A methionine on one of the target's helices lay at the heart of this site, with leucine, phenylalanine and methionine side chains from the binder gathered around it. The target was an Asp23/Gls24 family envelope stress response protein from Erysipelothrix, and the binder was a 73-residue helical minibinder. Every structure and binding effect here was inferred by computation, not observed.

The target sequence was: MSNEYVLIQNEKTGLGQIAISNNVINHIVQITVNENDAIFFEDGSGKKSLIVSNENGHVNVDLKVRVKYGKDVERVCRALQNDLQRNIELMVDFSNTSININVVGFKFN

The starting binder was: SEKEIKRAVAKMSMKQLRKSLTRSLDFLEANPDDEEVKLIGKTLYLELVKRDPGFRKFKKMMAGYGLIDVANQ

Computed backbone of the complex, before any changes:
Amino acid sequence: MSNEYVLIQNEKTGLGQIAISNNVINHIVQITVNENDAIFFEDGSGKKSLIVSNENGHVNVDLKVRVKYGKDVERVCRALQNDLQRNIELMVDFSNTSININVVGFKFN
Amino acid sequence: SEKEIKRAVAKMSMKQLRKSLTRSLDFLEANPDDEEVKLIGKTLYLELVKRDPGFRKFKKMMAGYGLIDVANQ
Repeated sequence: MSNEYVLIQNEKTGLGQIAISNNVINHIVQITVNENDAIFFEDGSGKKSLIVSNENGHVNVDLKVRVKYGKDVERVCRALQNDLQRNIELMVDFSNTSININVVGFKFN
Repeated sequence: SEKEIKRAVAKMSMKQLRKSLTRSLDFLEANPDDEEVKLIGKTLYLELVKRDPGFRKFKKMMAGYGLIDVANQ
């Protein structure tokens, strides 16, 4: 069904039932957070404040963030959760994810 | 063989395109200098963007894998 190039690529990548590199999901999360103007990684880059783990096909995304002062924290975090789930599903066609956002402070100005 | 890759990619479904791109990126995590897989991934990404412009949000991500240049504004 796939053409020869797609088949060859699949064989080179070695993908089976266990699927998606945590690094690919990590990049999707970083882009989504960086596009949000009300949420900021605790450490700026997300290297220590973003952890992606995969256990038995369930993906956990754990974030430590600061929220822009004056924003409604619950509303902003819920919108971020929805954006993350949507972007992960769009890119990797995978919906078994949990997004845990830990607000560790606020960003002023 | 870029023409052959484009012809093959044009026949793929959206699900096939997404899976193949994700697998290409995963391969490039371990093999960041593989130019053949970069060409395949680039072609997959550009076709995805053609069919669903919402994939443009991943442009910087693809540039990080070496699939495209972000220098043009």

Each round made one mutation in the incumbent, the best design so far. Round one was F27H, in the binder's second helix, where the phenylalanine rested against target K12 and T13. If you made this mutation, predicted binding stayed put. The histidine held no steady contact, while binder L25 picked up target V24, so the phenylalanine's contacts seemed dispensable. The starting design remained the incumbent.

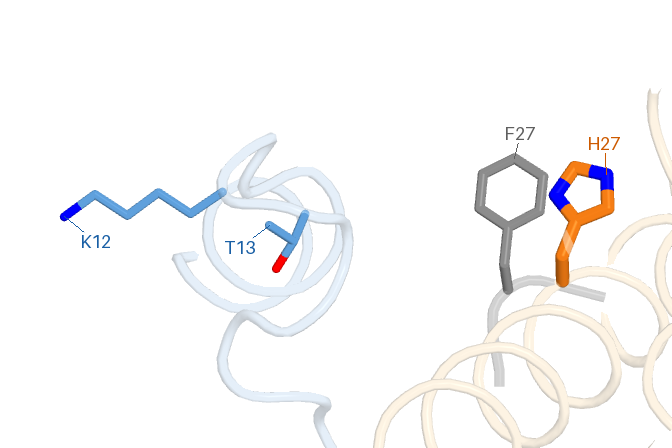
F27H is shown with the old side chain in gray, the new one in orange, and target K12 and T13 in blue. In every panel, a dashed line is a polar contact in that particular model; the text counts only contacts that most of the models share.

Round two was A8K, in the first helix, where the alanine only grazed target N3. The model said this strengthened the interface, and A8K was carried forward. The lysine merely brushed target N3, E4, L7 and Q9, but the binder shifted its position. Binder M12 met target L7, and binder S20 and R23 hydrogen-bonded to the backbone of target I8 and Y5, respectively, while binder F27 left target T13. The gain probably came from this new hold on the target's N-terminal stretch.

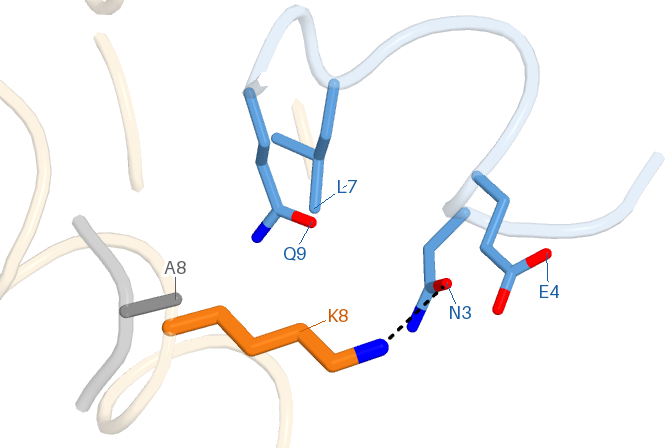
A8K is shown with target N3, E4, L7 and Q9.

Round three brought T22V to the second helix, where the threonine lay against target V92. Against the target, this variant was predicted to outperform the incumbent, and it took over. Valine kept that contact, binder R18 gained a hydrogen bond to the backbone of target L90, and binder M62 lost target M91. Trading a hydroxyl for a methyl preserved the branched shape and likely suited the greasy surroundings.

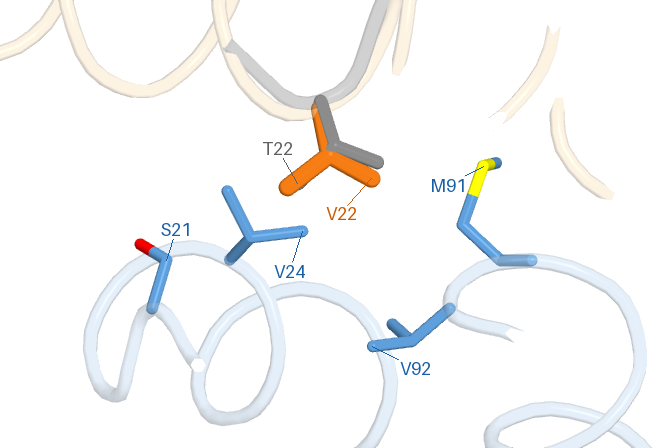
T22V is shown with target S21, V24, M91 and V92.

Round four tried R23K next door. The arginine hydrogen-bonded to the backbone of target Y5 and leaned on V6 and I8. If you made this swap, predicted binding went down, so arginine stayed. Lysine turned instead to target Q9, and although binder D26 gained target I20, binder Q16, R18 and S20 each lost a contact. Positive charge alone was apparently no substitute for arginine's reach and broad hydrogen-bonding head.

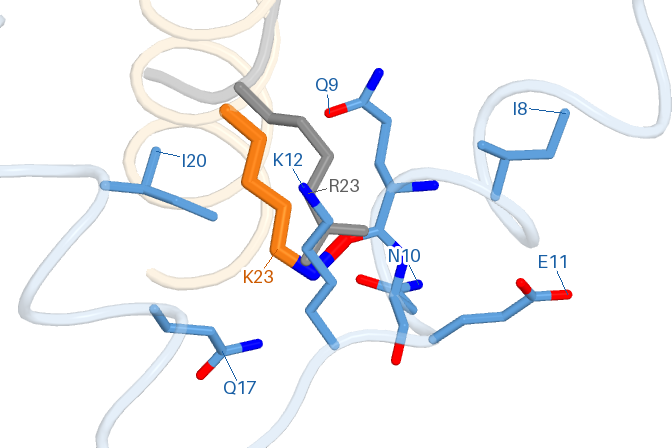
R23K is shown with nearby target residues, including I8, Q9 and I20.

Round five was G54E, in the fourth helix, where the glycine scarcely reached target L90. The model said the interface grew stronger, and the incumbent became A8K+T22V+G54E. Glutamate formed a salt bridge with target R86 and settled against L90, though binder Q16 lost a hydrogen bond to target Q9. The charge pair was the likely benefit, and replacing a flexible glycine may also have steadied the helix.

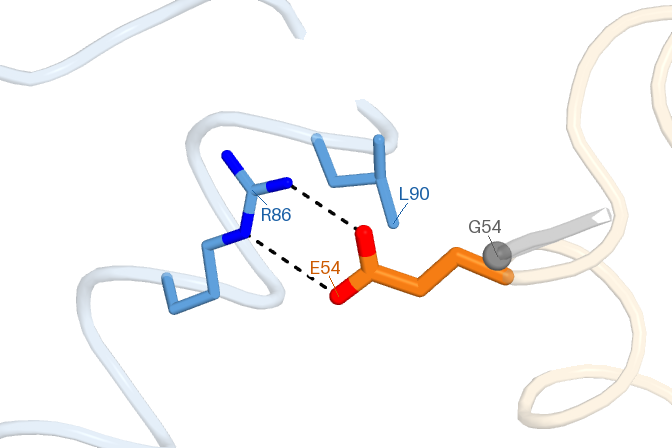
G54E is shown with target R86 and L90.

Round six made T43I in the third helix, at a threonine with no lasting target contact. The variant was predicted to perform on par with the incumbent and was set aside. Isoleucine found no partner either, though contacts shuffled around binder K8 and Q16. Extra hydrophobicity presumably offered little with no target surface to cover.

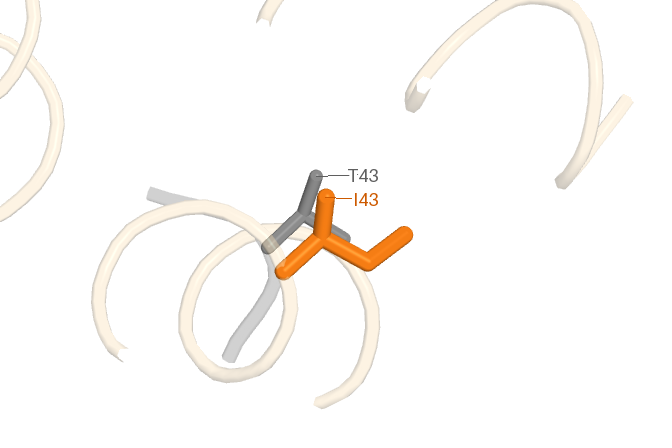
T43I is shown, with no target residue close enough to draw.

Round seven was K57H, in the fourth helix, where the lysine hydrogen-bonded to target N87. If you made this mutation, predicted binding fell sharply, so lysine stayed. Histidine still bonded to N87, which left the drop unexplained by the contacts. Being shorter and mostly neutral, it may have lacked a reach or charge that mattered.

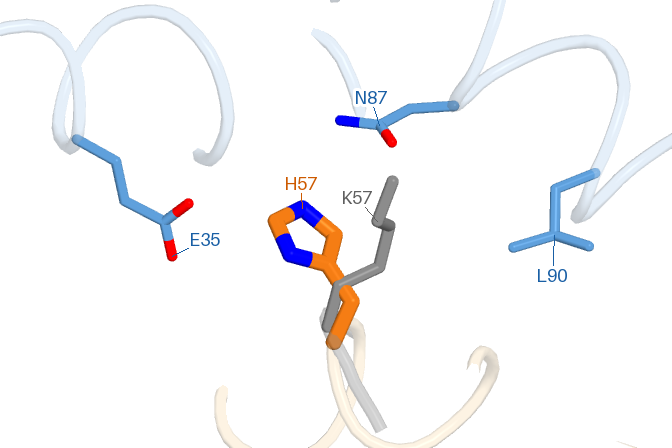
K57H is shown with target E35, N87 and L90.

Round eight revisited the first helix with K8R, where the lysine by now lay against target L7 and Q9. The model said this left the interface about as strong as before, and K8 was retained. Arginine kept L7 and exchanged Q9 for a salt bridge with target E4. Either long, positive side chain seemed to serve, with no net reward for the new charge pair.

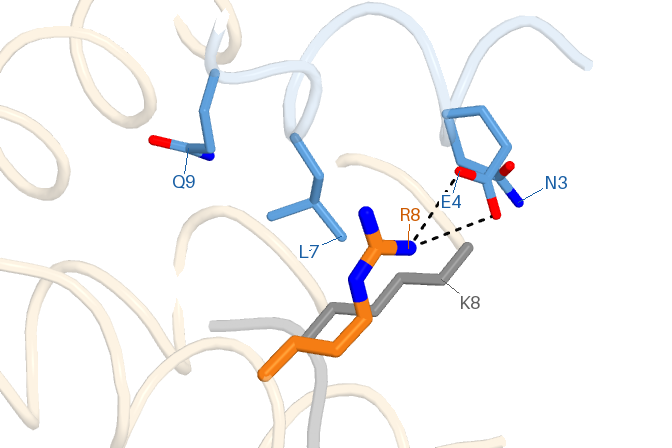
K8R is shown with target N3, E4, L7 and Q9.

Round nine put Q16P into the second helix, where the glutamine touched target I8. Against the target, the variant was predicted to match the incumbent, which stayed in place. Proline touched target E11 instead. Proline often breaks helices, but it was probably tolerated here because a helix's opening residues have little need of the backbone hydrogen it lacks.

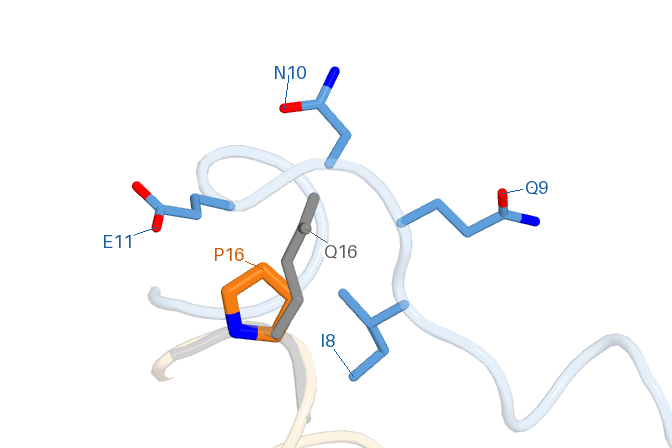
Q16P is shown with target I8, Q9, N10 and E11.

Round ten was I40H, in the third helix, where the isoleucine nestled against target N3, V6 and L7. If you made this change, computed binding went down, and isoleucine was kept. Histidine made no stable contact and the binder shifted, separating binder K8 from target L7 and binder F27 from target Y5. A polar ring was likely a poor partner for the target's valine and leucine.

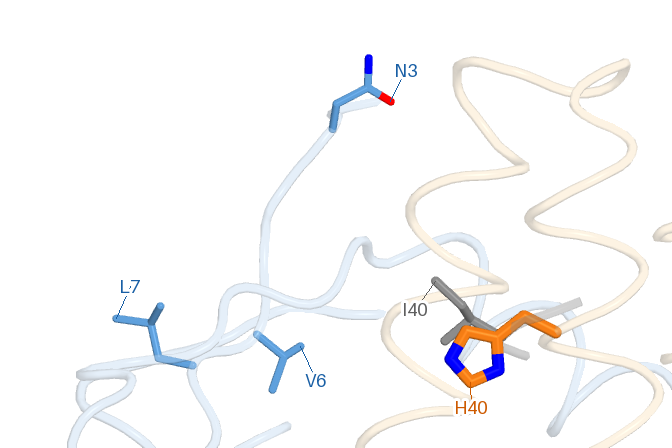
I40H is shown with target N3, V6 and L7.

Round eleven tried S24M in the second helix, where the serine just brushed target V6. The model said this weakened the interface, so it was dropped. Methionine found no steady hold on the target, and binder I40 lost its contact with V6. The larger side chain may have crowded the neighboring packing.

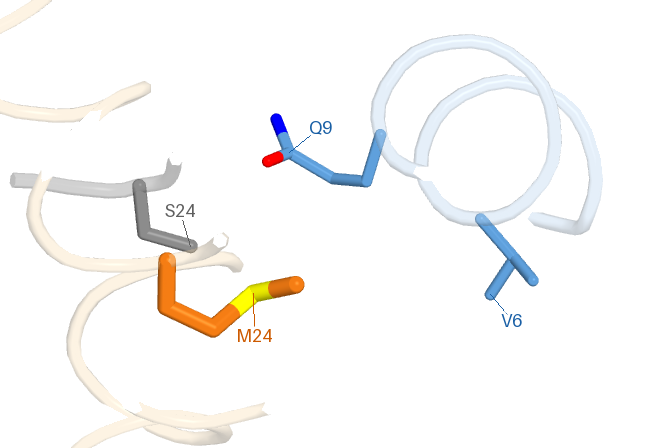
S24M is shown with target V6 and Q9.

Round twelve was F27W, at the second-helix phenylalanine that now rested on target Y5. The variant was expected to perform about as well as the incumbent and was not adopted. Tryptophan lay against the same tyrosine, suggesting that the smaller aromatic ring already supplied what this contact could use.

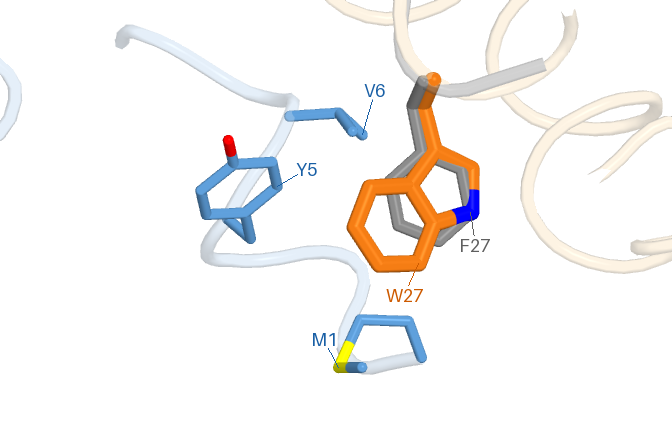
F27W is shown with target M1, Y5 and V6.

Round thirteen made K57Q, again replacing the fourth-helix lysine that bonded to target N87. If you put glutamine there, predicted binding went down, and the incumbent held. The hydrogen bond survived, as it had with histidine, so the contacts again gave no explanation. Both replacements were shorter and lacked lysine's full positive charge, and either difference could have been responsible.

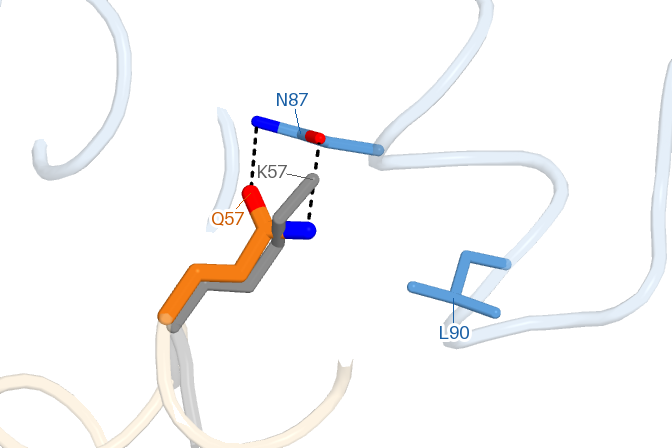
K57Q is shown with target N87 and L90.

Round fourteen was R18W, in the second helix. The arginine lay against target D93, formed a salt bridge with it, and hydrogen-bonded to the backbone of target L90. The model said the mutation greatly weakened the interface, and arginine was kept. The variant could not be placed reliably on the target, so its contacts were unknown. A bulky, neutral indole presumably could not stand in for a group that served both an acid and a backbone carbonyl.

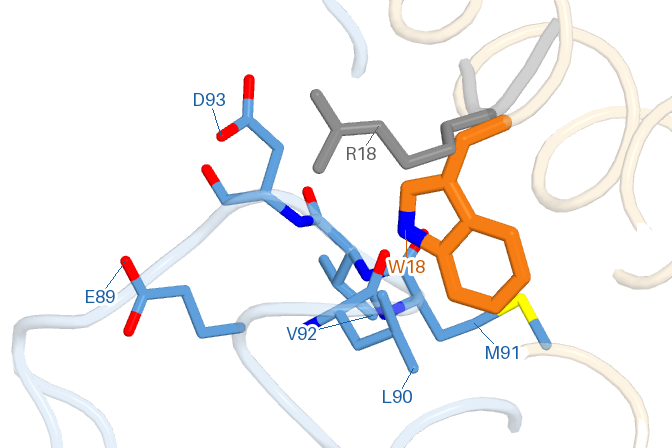
R18W, laid onto the earlier design's pose, is shown with target E89, L90, M91, V92 and D93.

Round fifteen tried E29S, late in the second helix, where the glutamate leaned on target N23. Against the target, the variant was predicted to run level with the incumbent, which remained. Serine only skimmed N23, binder Q16 gained contacts with target Q9, and binder M61 lost target V24. Neither glutamate's length nor its charge appeared essential.

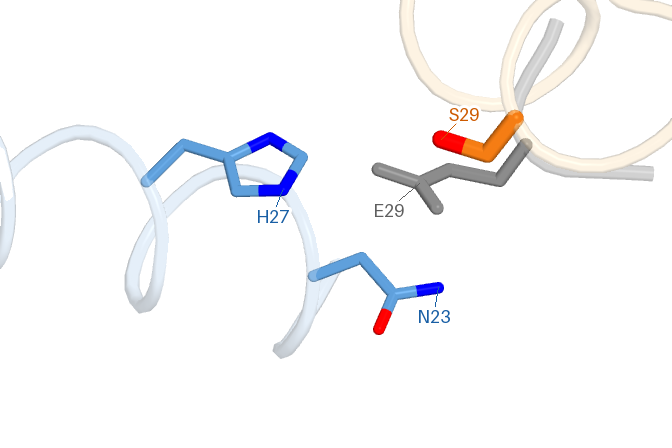
E29S is shown with target N23 and H27.

Round sixteen was F58N, in the fourth helix, where the phenylalanine sat among target I28, I31, N87, L90 and the central methionine, M91. If you made this mutation, predicted binding dropped steeply, so phenylalanine stayed. No trustworthy arrangement of the complex emerged. A small, polar amide most likely failed to fill the hydrophobic patch that the ring had covered.

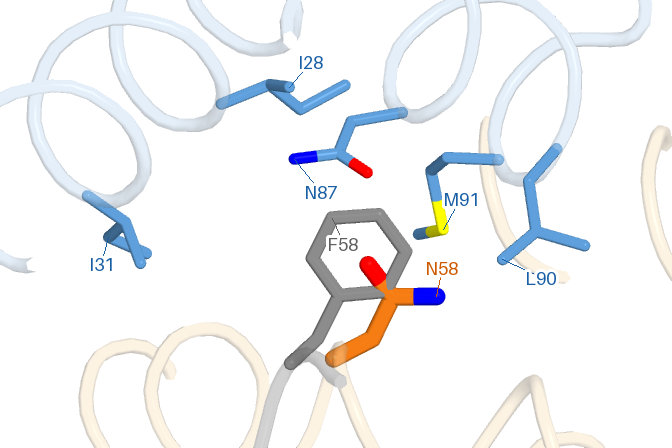
F58N is shown with target I28, I31, N87, L90 and M91.

The best design in the series was therefore A8K+T22V+G54E, which had a confidently modelled interface and was predicted to bind far better than the start.

Its sequence was: SEKEIKRKVAKMSMKQLRKSLVRSLDFLEANPDDEEVKLIGKTLYLELVKRDPEFRKFKKMMAGYGLIDVANQ

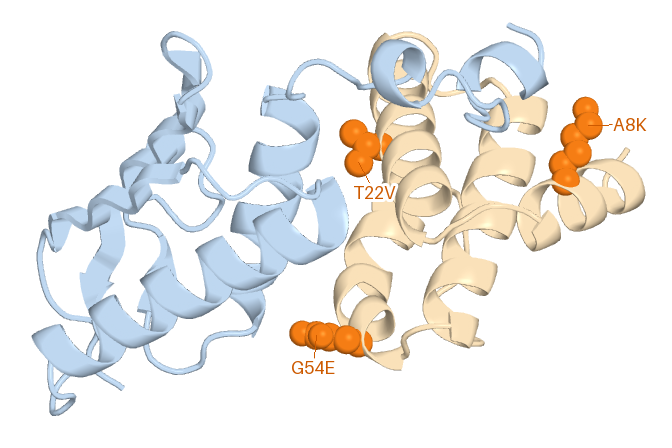
The whole final complex is shown with the target in pale blue, the binder in pale orange, and side chains that differ from the start as orange spheres.

So what did this target want from a binder? Around target M91, the predictions favored hydrophobic side chains, with the binder's aromatic F58 reaching target I28, I31 and L90, and its compact V22 against target V92. At the rim they favored particular charged residues: binder R18 for target D93, binder E54 for target R86, and binder K57 beside target N87. Along the target's N-terminal stretch, they favored a binder with lysine or arginine at position 8, arginine at 23 to bond to the backbone, and a nonpolar isoleucine at 40.

Binder positions 16, 27, 29 and 43 tolerated the replacements tried. What the predictions argued against was making binder position 40 or 58 polar, adding bulk at 24, giving up the long positive side chain at 18 or 57, or treating lysine as the equal of arginine at 23.